Mutations in a minibinder designed against SsrA-binding protein

Target, SsrA-binding protein: MSKKNSKNKAGSNTIALNRSARHEYFIEEKIEAGLSLQGWEVKSLRAGKANISEAYVIFRDGEAYLFGSSFLPLQAASSHVVCDPTRTRKLLLSRRELDKLESLIARQGYTVVPLALYWKQCWVKVEIGLVKGKKEHDKREDTKAREWDREKARIMKNKHRG

Starting design, an 81-residue minibinder: DDEESREFLKFKISTLDRMREIIEEMDPGDRDLQELLRFLKRRIRRVRKKLSRRQVRELRREYRKAMREFVRLIQRYERRR

The predicted pose of the binder on its target:
Amino acid sequence: MSKKNSKNKAGSNTIALNRSARHEYFIEEKIEAGLSLQGWEVKSLRAGKANISEAYVIFRDGEAYLFGSSFLPLQAASSHVVCDPTRTRKLLLSRRELDKLESLIARQGYTVVPLALYWKQCWVKVEIGLVKGKKEHDKREDTKAREWDREKARIMKNKHRG
Amino acid sequence: DDEESREFLKFKISTLDRMREIIEEMDPGDRDLQELLRFLKRRIRRVRKKLSRRQVRELRREYRKAMREFVRLIQRYERRR
Repeated sequence: MSKKNSKNKAGSNTIALNRSARHEYFIEEKIEAGLSLQGWEVKSLRAGKANISEAYVIFRDGEAYLFGSSFLPLQAASSHVVCDPTRTRKLLLSRRELDKLESLIARQGYTVVPLALYWKQCWVKVEIGLVKGKKEHDKREDTKAREWDREKARIMKNKHRG
Repeated sequence: DDEESREFLKFKISTLDRMREIIEEMDPGDRDLQELLRFLKRRIRRVRKKLSRRQVRELRREYRKAMREFVRLIQRYERRR
């Protein structure tokens, strides 16, 4: 283990993990993608302040984006730049990877989520997963969805009023 | 701790606003999801006072449902293109 001391800090290459992904999904395939970042975002990630747990990968106009992640701006990094912590961020994938993923998510029940955010040398990488939801969760959610549906019915009176 | 801070809830408001913007660009006729997103934003804004850990978990669950519906909507729309 002594040569591990001479490498990067093993845990510190990881910036963020989507810990709930294994509980929410069956993960069928993992792909490494790049991430298009603004300068302040790179500084934020060096401080390890990112959350990807409830984010998704969305596809629009032939490109892929990390949606719903949050990066906490560092105070020193935002002198004259608007720092949007929840900015939609472009994923860097090959055309072949994009075509493959878009084809697979066209099938019912598939989606793509981020699994991990980490450093690979000087680049930020995102491990994304092609996933399918677990049906057992939906049944338990259905019990609480009845409670939610009652609340939505109450809200419908606000819609009729306004 | 990093799980259920009030700061985290503020980020959810911003993301909900982005979802609404994209839906209006893409499919302005989807009223059910728009209403759900408006409701969640209103609830999170009111949350600034006191929330139990149970209430925070419930809001996160409901946010996750809204996000899944939003992602499904995008997938349907892009499938047609």

The site centered on the target's strand residues Y56, I58, R60 and F67, with E54 and the D84–T88 loop nearby. Binder helices 1 and 3 covered this surface, while helix 2 reached W148 and I155 on a target helix. All structures and binding effects here were predicted by computation, not measured in a laboratory.

Each variant was compared with the reference, the best design up to that point. Mutated residues belong to the binder, and the partners they touched belong to the target.

The first variant combined M19Y and M67K. Both methionines had packed against target F67, and M67 also against Y56. Computed binding went down sharply, and the model could not place the binder reliably. A bulkier ring or a buried charge may have disrupted this hydrophobic patch.

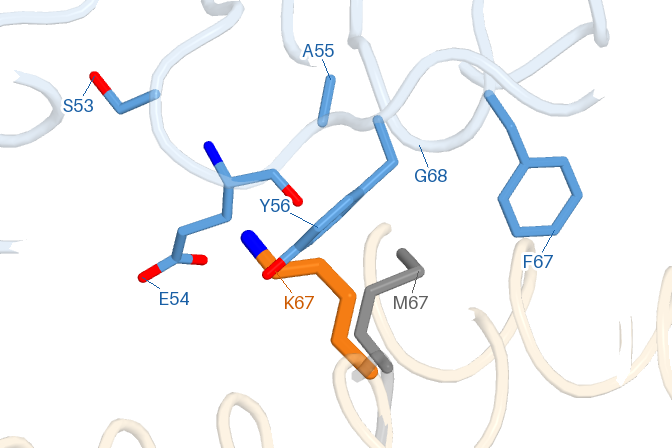
M67K, with the variant laid onto the earlier pose, near target E54, Y56 and F67 (old side chain gray, new orange, target residues blue). Throughout, dashed lines are the polar contacts of just the one model drawn; some don't hold up in repeat predictions, and the text doesn't count them.

R18N and I74Y replaced residues resting on target F67 and I58, respectively. The variant was predicted to bind more weakly, and its pose shifted. N18 kept F67 and hydrogen-bonded to the T86 backbone, while Y74 spread across I58, F59 and R60. These contacts did not explain the loss.

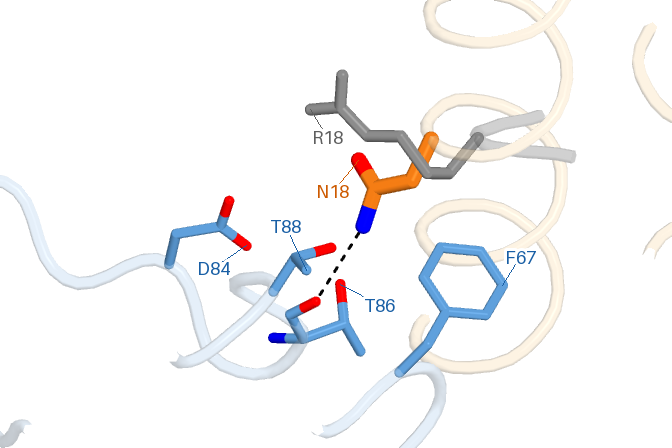
R18N beside target F67, D84, T86 and T88.

F8R changed a residue that only grazed target N51 and E54, and R18K revisited the arginine on F67. Computed binding went up, and this variant became the reference. R8 merely brushed N51, but K18 kept F67, packed on and hydrogen-bonded to T86, and formed a salt bridge with D84. Lysine's fit to this loop was a plausible cause, although neither mutation was tested alone.

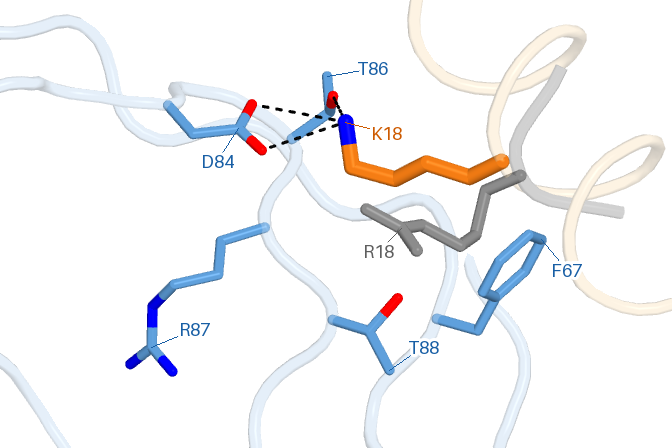
R18K with target F67, D84 and T86.

F11M replaced a ring lying on target S70, P85 and T86, and E62M removed a negative charge near E151. The variant scored level with the reference. M11 traded P85 for L72, and M62 packed on I155. Relieving the apparent repulsion brought no net gain.

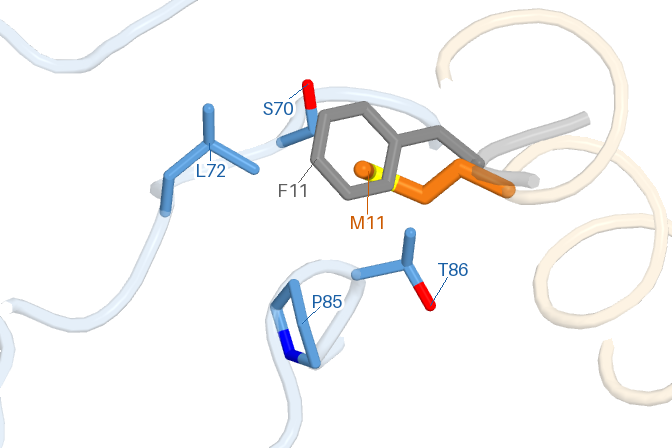
F11M among target S70, L72, P85 and T86.

F11Y altered the same ring, while K18Y replaced the lysine engaging target F67, D84 and T86. The variant was far less likely to bind, by the model, and the pose moved. Y11 touched L72, P85 and T86; Y18 lay on F67 and T88. Losing the lysine's salt bridge and hydrogen bond may have contributed, as may the added hydroxyl at position 11.

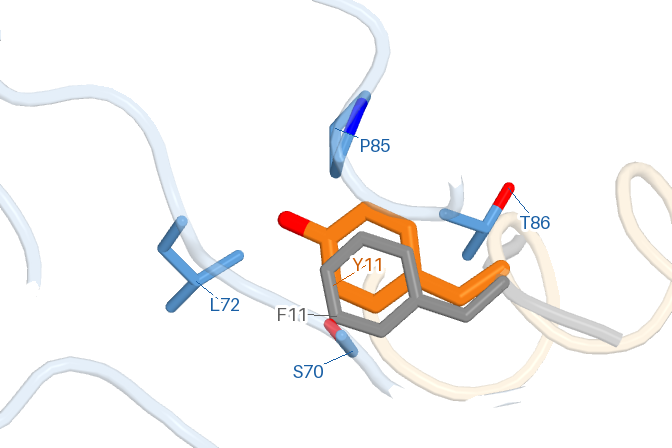
F11Y among target S70, L72, P85 and T86.

R46S removed a positive charge near target R161, and E78Y replaced a glutamate that packed on F59 and R60 close to the like-charged D61. Computed binding hardly moved. S46 had no stable partner, and Y78 packed on and hydrogen-bonded to R60. Neither like-charge pairing seemed to have been costly.

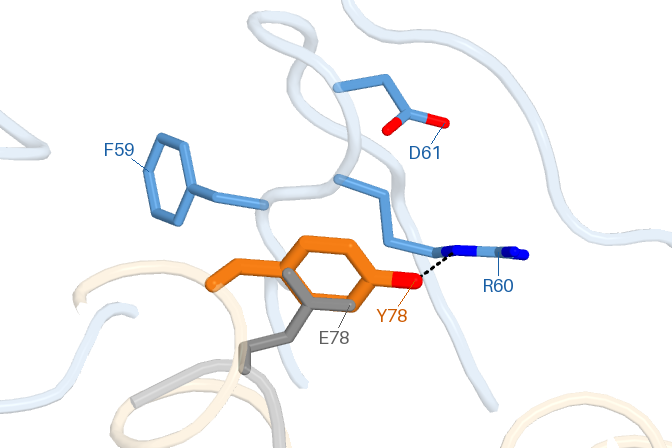
E78Y beside target F59, R60 and D61.

F39Y added a hydroxyl to a ring on target I155, and E78R reversed the charge beside F59, R60 and D61. Predicted binding was about the same. Y39 stayed on I155, while R78 turned to form a salt bridge with E102, apparently exchanging one set of contacts for a comparable one.

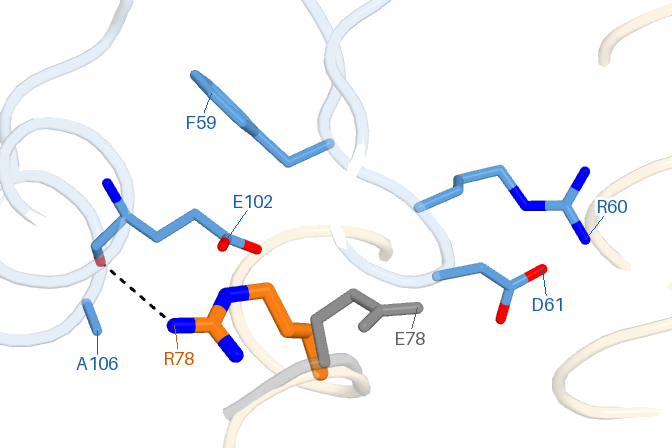
E78R with target F59, R60, D61 and E102.

E62I replaced the glutamate near target E151, and R72N changed a residue with no lasting target contact. The variant scored alongside the reference. N72 remained unengaged, and I62 reached I155, as methionine had, again suggesting little benefit from a hydrophobic residue there.

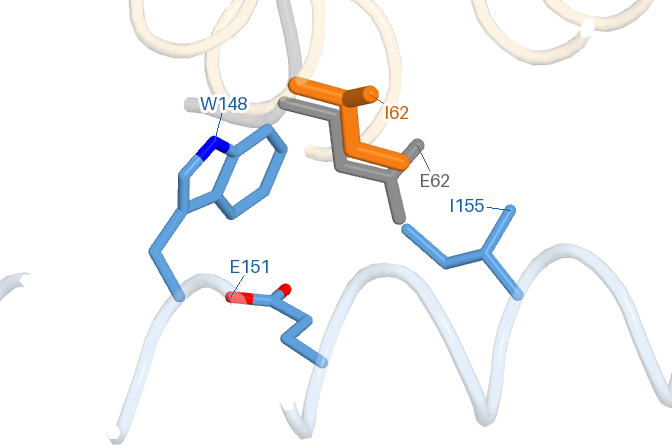
E62I near target W148, E151 and I155.

F11H changed the ring on target S70, P85 and T86, and R64L removed salt bridges to E24 and E54. By the model, binding was about as likely as before, though the pose shifted. H11 retained the ring's partners and L64 packed on E54, so the arginine's charge appeared dispensable.

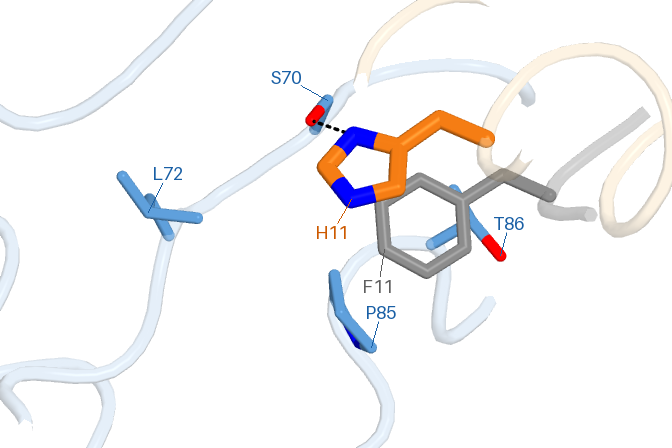
F11H near target S70, L72, P85 and T86, with the old binder laid onto the new pose.

F39R and E69A replaced residues packed on target I155 and W148, respectively. Computed binding held steady. Neither new side chain kept a consistent contact, implying that the old ones had contributed little.

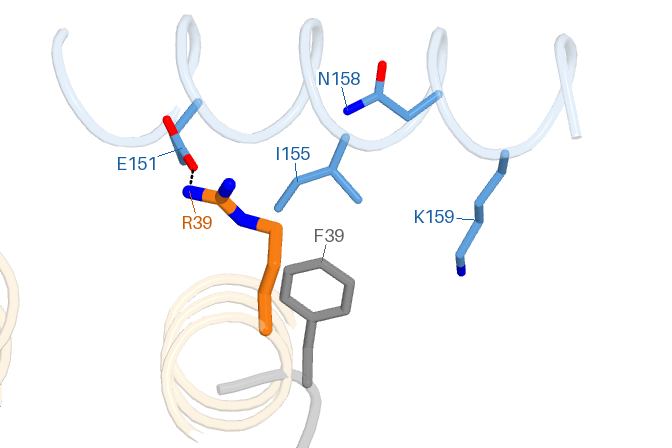
F39R near target E151, I155 and K159.

E69D shortened the glutamate on target W148, and E78A trimmed the one on F59 and R60. The variant was predicted to bind about as tightly as the reference. D69 formed a salt bridge with K152, while A78 lost touch with the target, further evidence that position 78 was permissive.

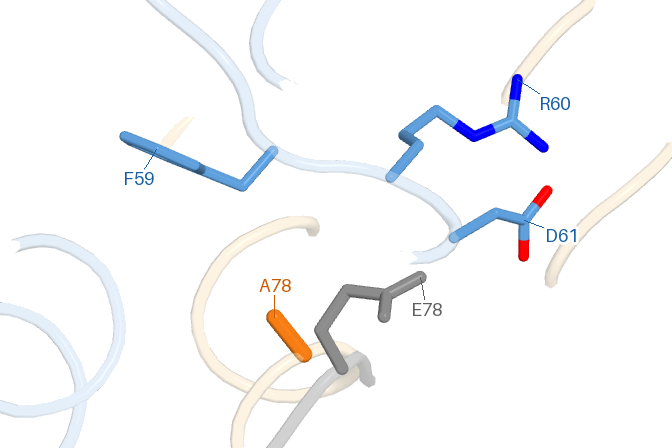
E78A beside target F59, R60 and D61.

K12R exchanged the lysine paired with target E54, and R79A removed a side chain resting on A106. The variant scored above the reference and replaced it. R12 kept the E54 salt bridge, and A79 made no stable contact. Elsewhere, binder D32 gained packing on target M156 and a salt bridge with K159, while binder F39 left I155. Arginine's broader charged group may have suited E54, but its effect could not be separated from that of R79A.

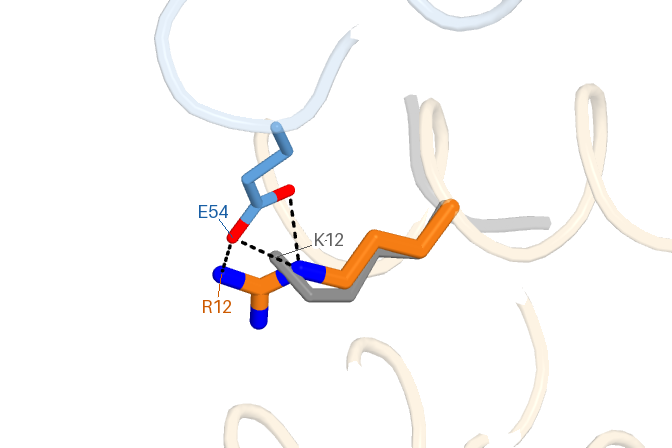
K12R with target E54.

D32A removed the aspartate on target M156 and K159, and M67Q replaced the methionine on Y56 and F67. Computed binding was essentially unchanged. A32 only skimmed I155 and M156, so the recently gained salt bridge seemed unnecessary. Q67 kept Y56 and hydrogen-bonded to the E54 backbone, which perhaps offset the loss of packing on F67.

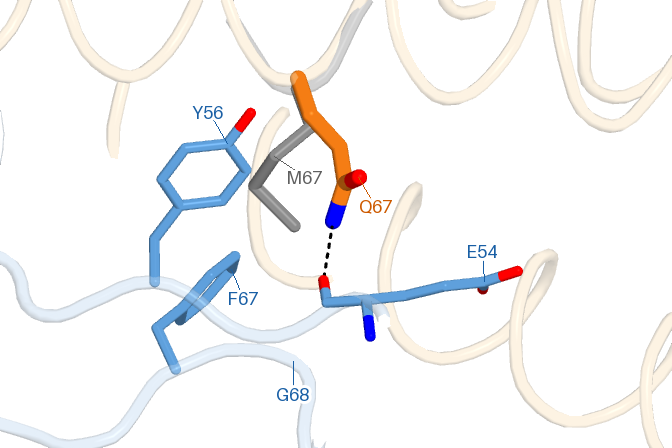
M67Q among target E54, Y56, F67 and G68.

A66V enlarged a residue on target W148, and I74L changed one that now only grazed I58, F59 and R60. The variant scored on a par with the reference, in a shifted pose. V66 stayed on W148 and L74 packed on I58 and R60, suggesting room for modest aliphatic changes.

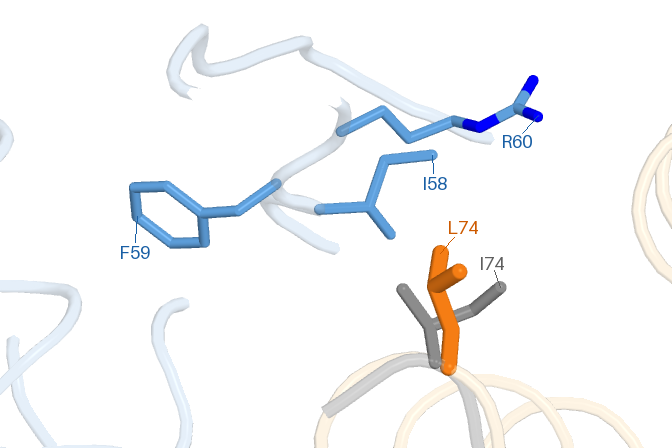
I74L beside target I58, F59 and R60.

L36I and L37S altered leucines on target W148, with L36 also touching E151, K152 and I155. Predicted binding stayed about level. I36 retained only I155 and S37 had no steady partner, but binder F39 moved onto W148 and may have compensated.

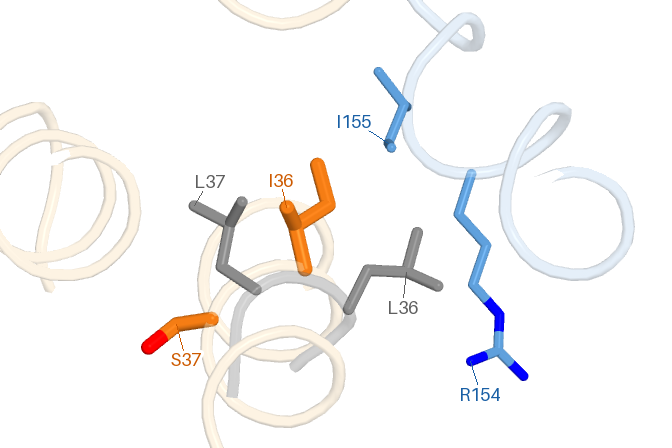
L36I and L37S near target R154 and I155, with the old binder laid onto the new pose.

D32R reversed the charge at target M156 and K159, and L36R replaced the leucine spanning W148, E151, K152 and I155. The model found binding about equally likely. Neither arginine held a contact, and binder L33, E35 and F39 also lost packing. Helix 2's hold on the target helix therefore appeared secondary.

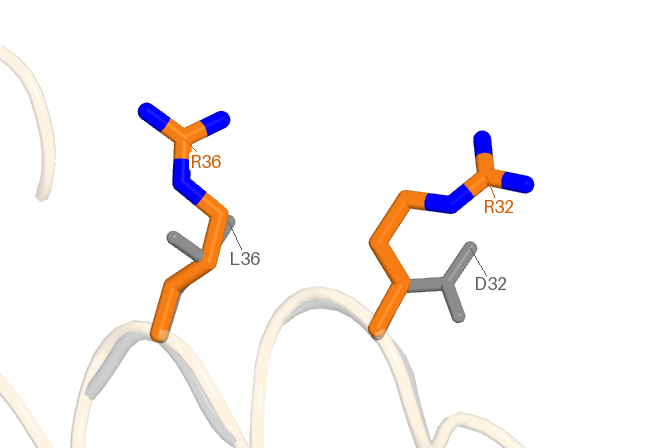
L36R and D32R, with the old binder laid onto the new pose and no target residue close enough to draw.

E35R replaced a glutamate on target I155 near E151, and F39R a ring now lying on E147 and E151. The variant was predicted to bind much more weakly, with a shifted pose. Neither arginine engaged the target; binder D32 lost its packing, and binder I22 left target F67. Since F39R had been tolerated in an earlier background, E35R or the combined positive charge may have been responsible, but the contacts did not settle this.

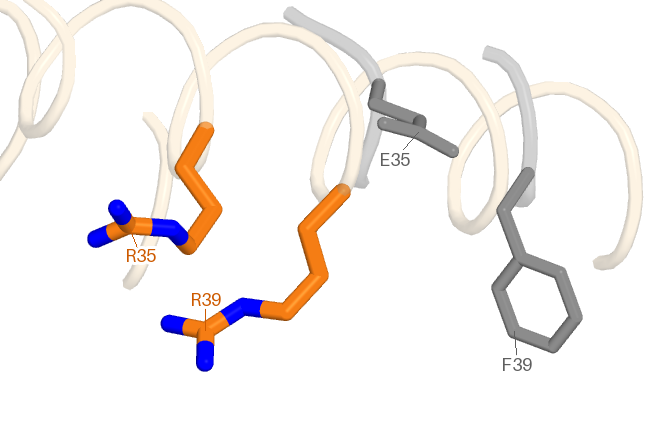
F39R and E35R, with the old binder laid onto the new pose and no target residue near enough to show.

The best design carried F8R, K12R, R18K and R79A. It scored above the starting design, and its interface was predicted with confidence.

Final design: DDEESRERLKFRISTLDKMREIIEEMDPGDRDLQELLRFLKRRIRRVRKKLSRRQVRELRREYRKAMREFVRLIQRYEARR

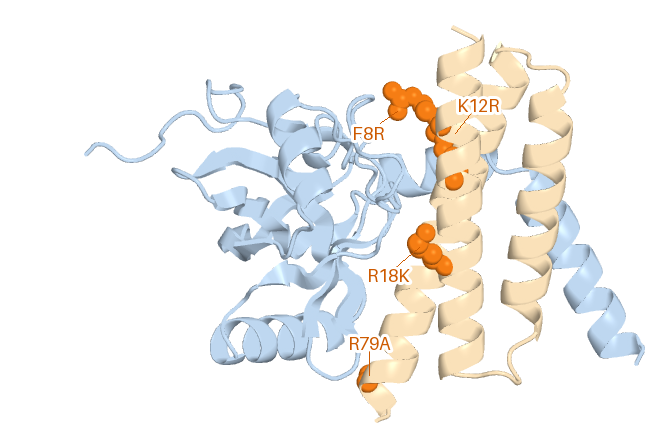
The final complex, with the target pale blue, the binder pale orange and side chains differing from the start as orange spheres.

Overall, the predictions favored largely nonpolar cover over target Y56 and F67, supplied by binder T15, M19, I22, M67, F70 and V71, with neutral glutamine tolerated at position 67. Beside this patch they favored lysine at binder position 18, reaching target D84 and T86, and arginine at 12, paired with target E54, although each arrived with a second mutation. Position 11 accepted phenylalanine, methionine or histidine against the target loops, and 74 accepted isoleucine or leucine. Binder positions 62, 69 and 78, and much of helix 2's face toward target W148, were permissive.

The predictions argued against M19Y with M67K, R18N with I74Y, F11Y with K18Y, and E35R with F39R. The first three pairs each introduced tyrosine on or beside the F67 patch, suggesting caution with added bulk there, though no single mutation was shown to be at fault.